# Mutations in a minibinder against a Bacillus DUF3221 protein

The target was a DUF3221 domain-containing protein from Bacillus sp. FJAT-22090. Its binding site combined a surface of β-strands with an acidic, proline-containing loop.

Target sequence: MKKISWMKRFVITLLITLFALSGCNPFNSNDIEGSIYKIGENSIKIEVFGDDPEAEYPAYEIFINDDTVFEGTKDGFGELEVGDNVEVWVENKEADEKIAKKISVFVINS

Starting 75-residue minibinder: PLAALLALLNKKNNTSDDVQRIIRAFSRSQSAELRDLAARVARKLKEVDQIQDPDVRRYFYQRLVQIMKKALAAQ

Structure prediction before any mutation:
Amino acid sequence: MKKISWMKRFVITLLITLFALSGCNPFNSNDIEGSIYKIGENSIKIEVFGDDPEAEYPAYEIFINDDTVFEGTKDGFGELEVGDNVEVWVENKEADEKIAKKISVFVINS
Amino acid sequence: PLAALLALLNKKNNTSDDVQRIIRAFSRSQSAELRDLAARVARKLKEVDQIQDPDVRRYFYQRLVQIMKKALAAQ
């Protein structure tokens, strides 16, 4: 009886500790999600639009370099197209110039 | 009429004429929300038609169609 109760406490504590100390946070979301409306020499311009056709929406210029990782349906900068939907992780959210660490290309169906 | 509208909403590479046809269909809707959206899209379309970069212009036609498609699905 004591042994079983002690094991339950240990298991619960261990699970909470592992979850809390995990370096890979399962809530790690993208920094920016949007649609590519223009592709530059070493950058993309994306926007995050909503339901009002007349509203102004946030738009971002994201720079790409040799260290940028690509995921999803496309494998590199040269494959990106206007209209692509992307999730972007940037090196420094606070920087004026956003540099992509990772770009994940996905397809919205219906 | 409904089948033609659904075909326009699902068309790739939309043009100004495609957007205008959807606007007209939404303007005749019994839904006040869709009629209001049609008016707003029509105003925005005039701005989109003036975009000089044809790739950017095509992107914005598609954006207008997607907004209308989402609104119809929400009815």

All structures and binding changes described here were predicted computationally, and none was observed in an experiment.

At the start, binder helix 3 lay against target loop residues P53 and E54 through L37, R40, V41, R43 and K44. Binder helix 4 reached the target's strands through V56, Y59 and R63, and target D51 through I67 and K70. Between these helices, binder D53 paired with target K38. Each design was made from, and compared with, the best one so far, called the incumbent.

## Y59F+K69A

Y59F+K69A was predicted to render the binder less potent at binding the target. On helix 4, F59 kept the tyrosine's packing against target S35, I36, Y37, V82 and G83, but lost its hydrogen bond and packing with target E47. Binder K69 had only grazed target S110, and alanine made no lasting contact. The missing hydroxyl was the likelier cause, although the mutations were not separated. Neither was kept.

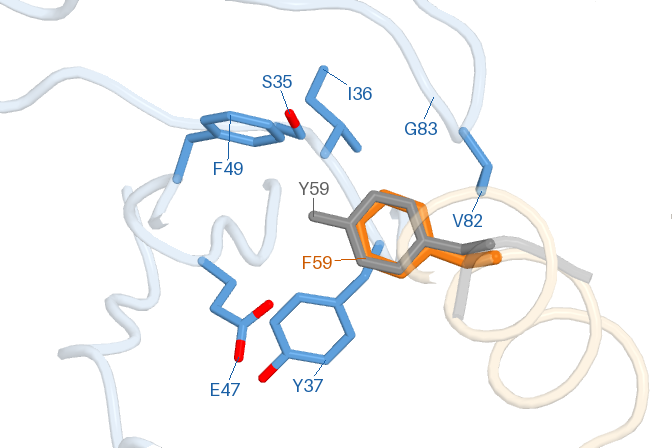
Y59F near target Y37, E47 and V82, with the old side chain in gray, the new one in orange and target residues in blue. Only one of the repeated predictions is pictured each time, with dashes for its possible hydrogen bonds; the text follows the consensus of the predictions, so the two can differ.

## Q20E

Following Q20E, the modelled complex showed essentially unchanged binding. This helix 2 position had no steady contact with the target as either glutamine or glutamate, so the added charge probably lay too far away to matter. The incumbent stayed.

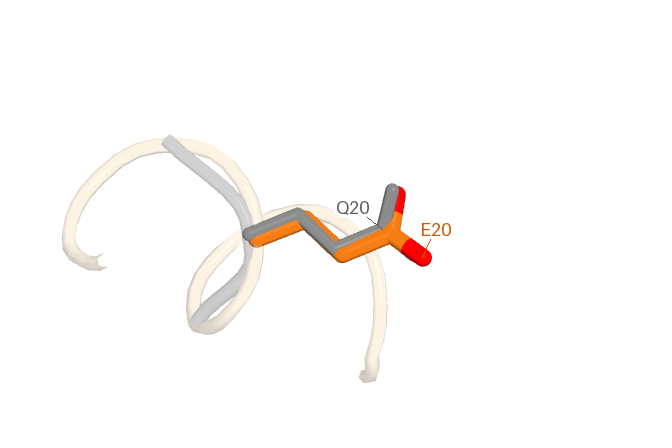
Q20E, with no target residue close enough to be drawn.

## R63Q

R63Q left the binder's predicted hold on the target far looser than the incumbent's. On helix 4, glutamine still touched target F49 but gave up the arginine's salt bridge to target E47, and binder Y59 also lost its hydrogen bond to that glutamate. A shorter, neutral side chain apparently could not sustain the polar network around the carboxylate. R63 was retained.

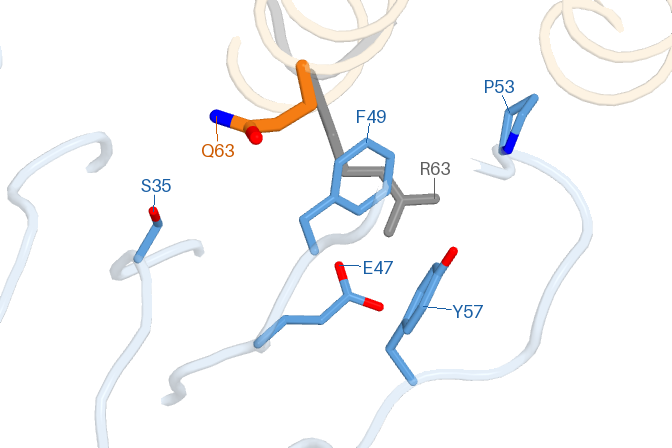
R63Q near target E47, F49 and P53.

## R40Y

Taken on its own, R40Y appeared to disfavor predicted binding strongly, and it was dropped. R40, on helix 3, had rested against target P53 and formed a salt bridge with target E54. The variant could not be placed reliably, so its contacts were unknown, but a rigid, neutral ring was plausibly a poor substitute for a flexible cation beside an acidic loop.

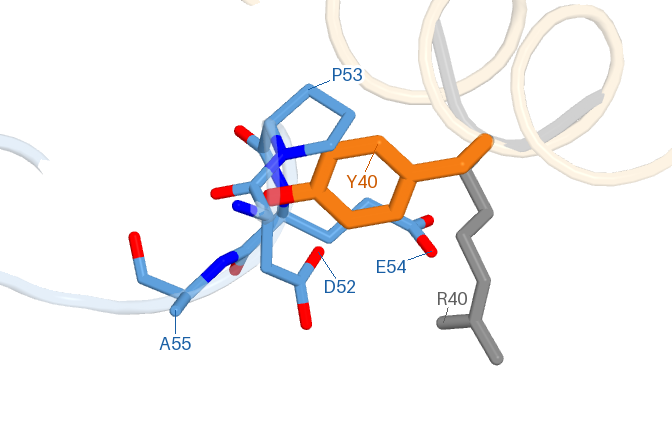
R40Y laid onto the earlier design's pose, with target D52, P53, E54 and A55.

## Y59L+F60M

Y59L+F60M rendered the binder far less potent in predicted binding and was discarded. It removed adjacent aromatic rings from helix 4: Y59 had covered the strands and hydrogen-bonded to target E47, while F60 had only brushed that glutamate. No dependable pose emerged. Loss of the more engaged tyrosine was the natural suspect, but F60M could have contributed.

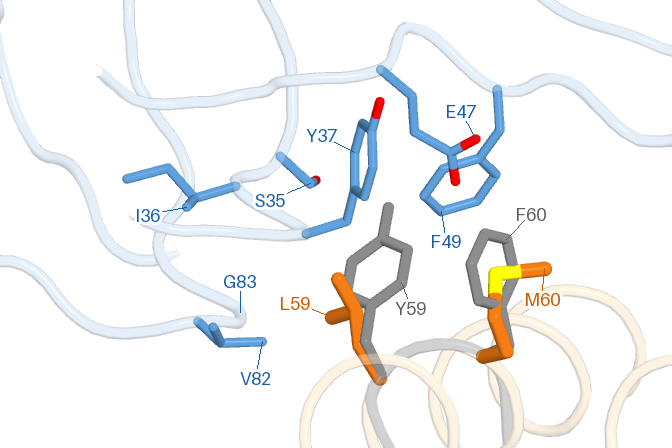
Y59L+F60M laid onto the earlier design's pose, near target S35, Y37 and E47.

## R43Y

Following R43Y, the complex showed impaired binding in the prediction. The helix 3 arginine had formed a salt bridge with target E54, which tyrosine scarcely reached. New contacts elsewhere, including a bridge from binder R40 to target D52, apparently did not make up for the lost charge pair. The mutation was not kept.

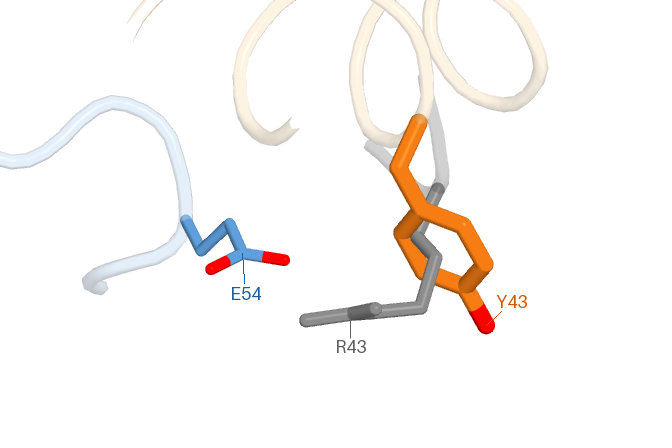
R43Y beside target E54.

## R40Q

R40Q left the computed hold on the target much looser than the incumbent's and was rejected. The arginine's contacts with target P53 and E54 gave way to an uncertain pose. Since a flexible, polar residue fared poorly here, as tyrosine had, the position probably needed arginine's charge or reach.

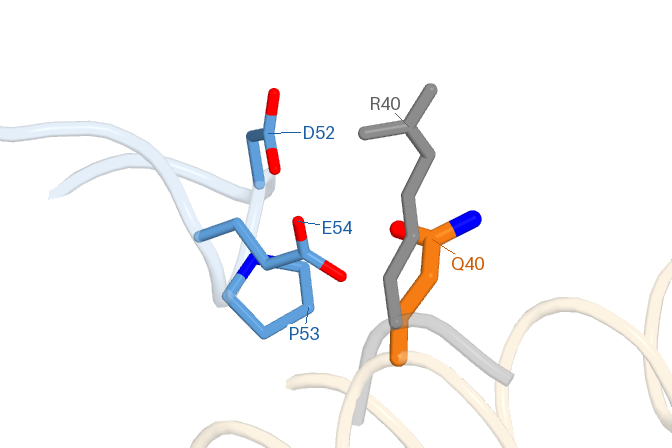
R40Q near target D52, P53 and E54.

## D53R

By itself, D53R was predicted to disfavor binding heavily. The aspartate, in the binder loop before helix 4, had formed a salt bridge with target K38. Reversing its charge presumably turned attraction into repulsion, although there was no trustworthy pose in which to check this. Binder D53 was retained.

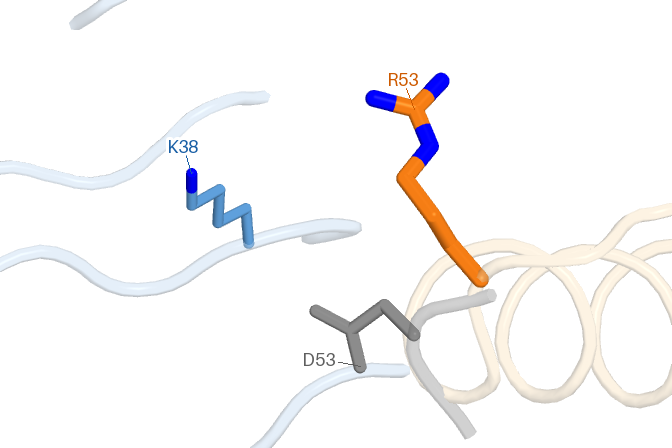
D53R beside target K38.

## F60Y+Q66N

F60Y+Q66N was predicted to render the binder more potent, and this design became the incumbent. Where F60 had hardly met target E47, Y60 packed against it and formed a hydrogen bond. Position 66, also on helix 4, made no steady contact before or after.

Elsewhere, binder R40 gained a salt bridge to target D52, and binder R63 and L64 gained packing on target Y57 and P53, respectively. Binder Y59 and R63 lost packing on target E47 but kept their polar bonds to it. The added hydroxyl offered the simplest explanation for the gain, though no design isolated it from Q66N.

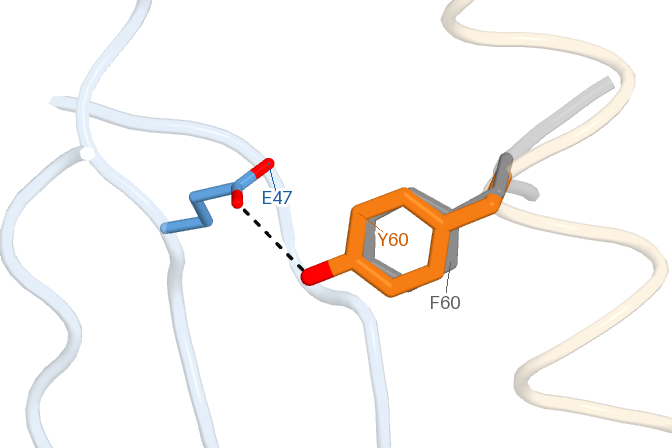
F60Y beside target E47.

## L6K+V41A

Following L6K+V41A, computed binding was about the same, and neither mutation was carried forward. Position 6, on helix 1, stayed off the interface. On helix 3, alanine only skimmed target P53, against which valine had packed, while binder R63 gained a hydrogen bond to that proline's backbone. A smaller nonpolar residue therefore seemed tolerable at position 41.

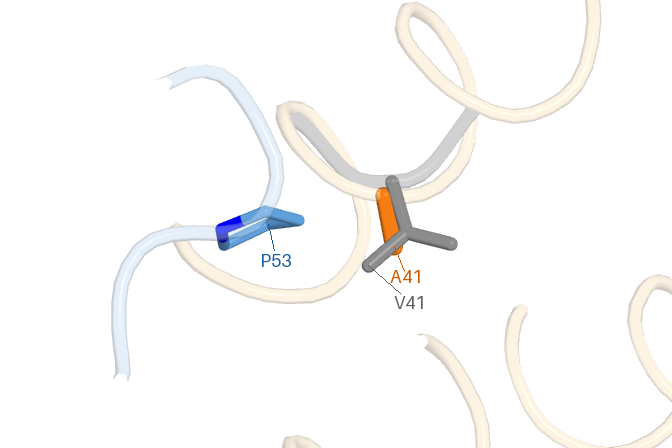
V41A beside target P53.

## Y59R

Y59R left the predicted hold on the target roughly as it was. Arginine formed a salt bridge with target E47 and still lay against target Y37, but gave up the tyrosine's wider packing. The binder shifted, pairing its K12 with target D84 and its Y60 with target E56, while its D53 lost the bridge to target K38. Gains and losses may have cancelled, and the incumbent kept Y59.

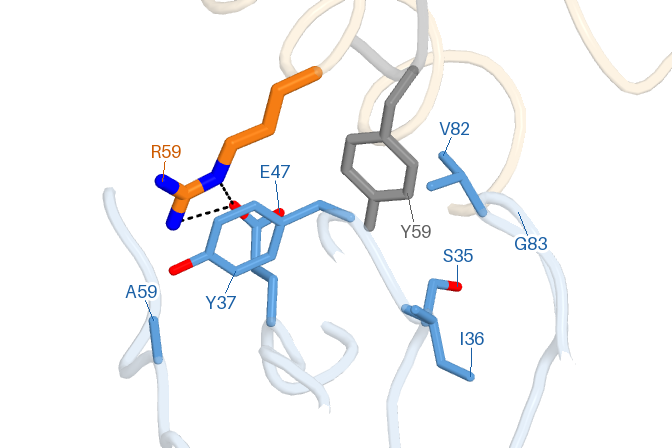
Y59R near target Y37, E47 and V82.

## L64F

Taken alone, L64F appeared to disfavor modelled binding and was set aside. Both side chains packed on target P53 from helix 4. With the larger ring, however, binder R40 lost its packing on that proline and binder Y60 its packing on target E47, although helix 3 gained contacts with target E54. The extra bulk may have disturbed the seating of the loop.

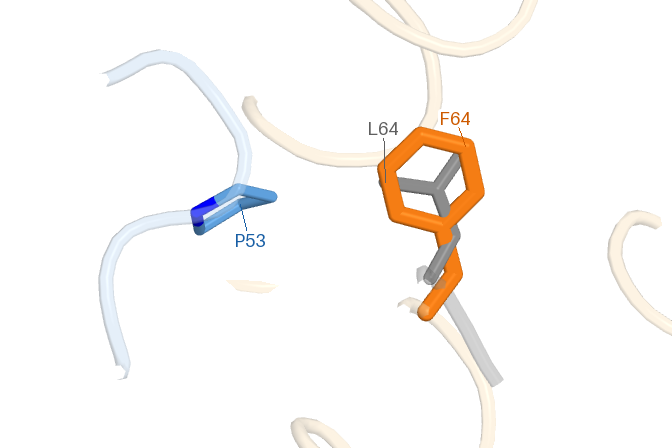
L64F beside target P53.

## L37M+Y59S

L37M+Y59S was predicted to render the binder much less potent and was not adopted. On helix 3, methionine preserved the leucine's contact with target P53. Serine at position 59 lost the hydrogen bond to target E47 and only grazed target I36, V82 and G83. It was probably too short to cover the strands, although a cost from L37M could not be excluded.

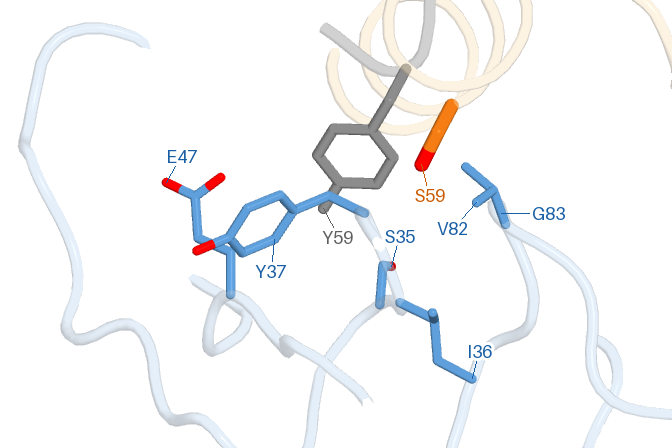
Y59S near target I36, Y37, E47, V82 and G83.

## R40N+I67L

Following R40N+I67L, the modelled complex showed severely impaired binding, and both mutations were dropped. In the incumbent, R40 had formed a salt bridge with target D52, and I67 on helix 4 had packed against target D51 and P53. The variant's placement was unresolved. The result matched the earlier losses of R40, leaving the effect of I67L unknown.

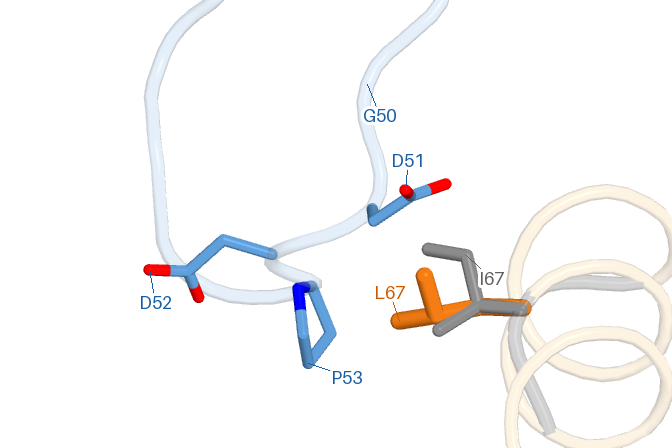
I67L laid onto the earlier design's pose, with target G50, D51, D52 and P53.

## L64A

L64A left the predicted hold on the target tighter than the incumbent's and was carried forward. Leucine had packed on target P53, whereas alanine made no steady contact, so the benefit seemed indirect. Binder R63 gained a hydrogen bond to the backbone of target P53 and binder K44 gained packing on target E54, while some packing by binder Y59, Y60 and R63 was rearranged or lost. Together with L64F, this suggested that less bulk at position 64 let the loop settle more favorably.

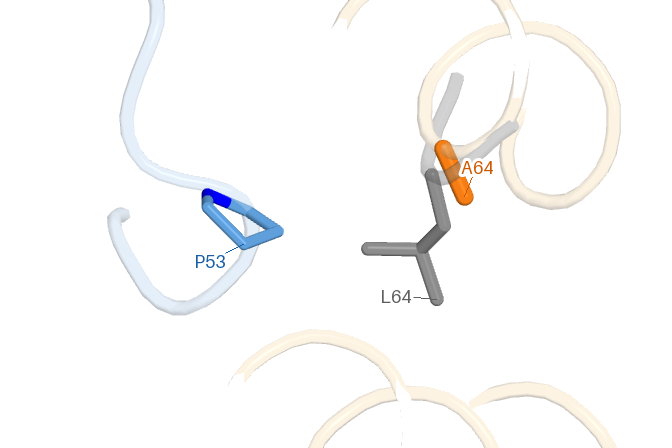
L64A beside target P53.

## Q62M

On its own, Q62M appeared to favor predicted binding, giving a new incumbent. The helix 4 glutamine had made no lasting contact, whereas methionine packed on target G83 with no other contacts changing. Glycine leaves its backbone accessible, and a flexible, nonpolar side chain was plausibly well suited to lie across it.

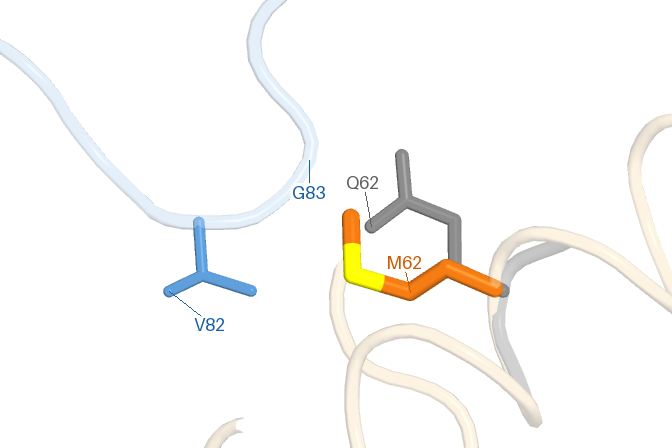
Q62M near target V82 and G83.

## V41Q

V41Q rendered the binder far less potent in computed binding and was rejected. Glutamine lost the valine's packing on target P53 and barely reached target E54. Its helix 3 neighbors also let go, L37 of target P53 and R40 of target D52 and E54. Since alanine had been tolerated, the likely problem was a longer, polar side chain intruding beside the proline.

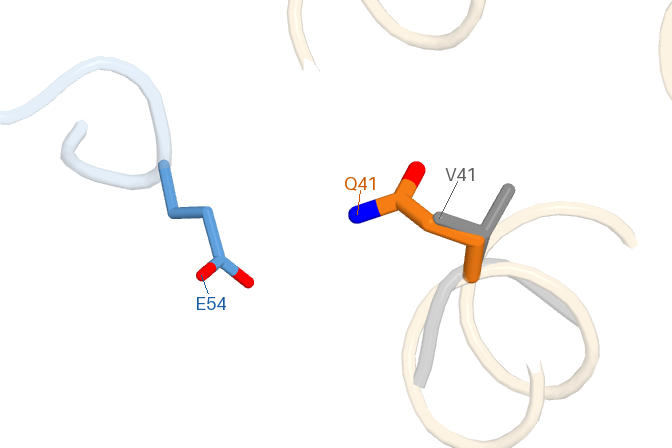
V41Q near target E54, with the old binder laid onto the new pose.

## Y59H

Following Y59H, the complex showed greatly impaired predicted binding, so tyrosine stayed. Histidine kept the hydrogen bond to target E47 and the packing on target Y37, but no longer covered target S35 and I36. Binder D53 lost its bridge to target K38, and binder Y60 switched its hydrogen bond from target E47 to E56. Helix 4 gained contacts with target I108, but these and the bond from the smaller ring were apparently not enough.

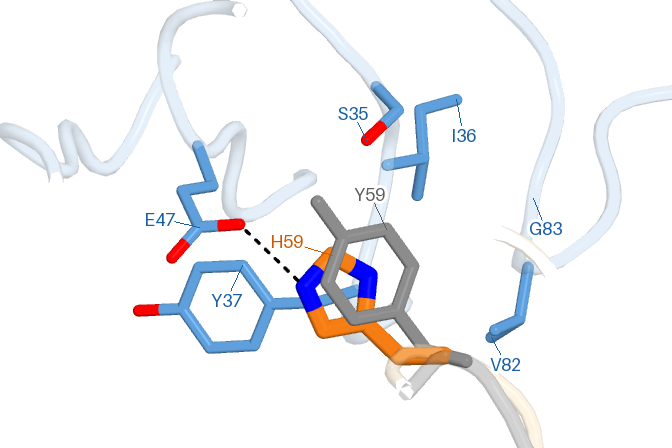
Y59H near target S35, I36, Y37 and E47.

## D55F

D55F left the expected hold on the target looser than the incumbent's and was not kept. Early in helix 4, aspartate had lightly touched target Y37, K38 and V82, and phenylalanine merely brushed Y37 and V82. These faint contacts did not explain the result. The cost may have arisen elsewhere, as binder Y60 again moved from target E47 to E56 and binder K70 lost packing on target D51.

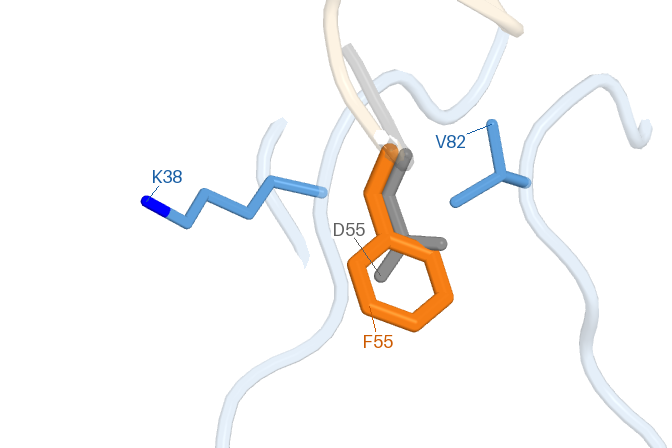
D55F near target K38 and V82.

## F60Y+Q62M+L64A+Q66N

The best design overall carried F60Y+Q62M+L64A+Q66N, all on helix 4. It was predicted to bind far better than the starting design, with a confidently modelled interface.

Final sequence: PLAALLALLNKKNNTSDDVQRIIRAFSRSQSAELRDLAARVARKLKEVDQIQDPDVRRYYYMRAVNIMKKALAAQ

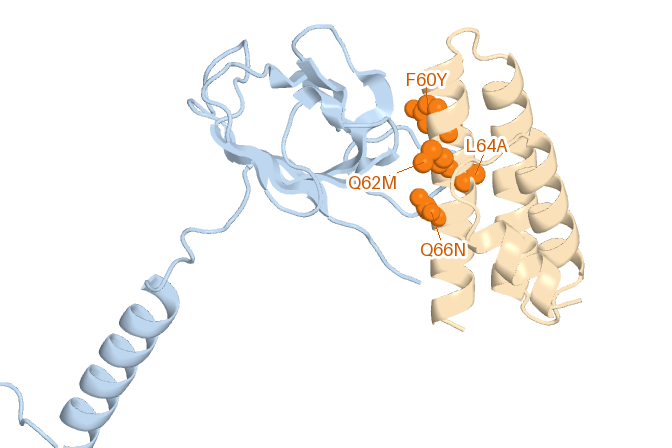
The whole final complex, with the target in pale blue, the binder in pale orange and the side chains of F60Y+Q62M+L64A+Q66N as orange spheres.

## What the target asked of a binder

At the target's acidic loop, the predictions favored long, positive side chains. In the best design, binder R40 paired with target D52, R43 with E54, K44 with E56 and K70 with D51, and every replacement of R40 or R43 lowered predicted binding. Binder L37, V41 and I67 gave target P53 nonpolar surroundings, where modest size was preferred: valine or alanine at binder position 41, and alanine at 64.

On the strands, the predictions favored surrounding target E47 with binder Y59, Y60 and R63, and keeping binder D53 opposite target K38. Tyrosine at binder position 59 combined broad packing with a hydrogen bond, and among the replacements tried only arginine matched it, in a shifted pose. Binder M62 extended the packing to target G83.

The changes the predictions argued against were neutralizing the binder's interface arginines, reversing the charge of its D53, shortening its Y59, and placing glutamine at 41 or phenylalanine at 55 or 64.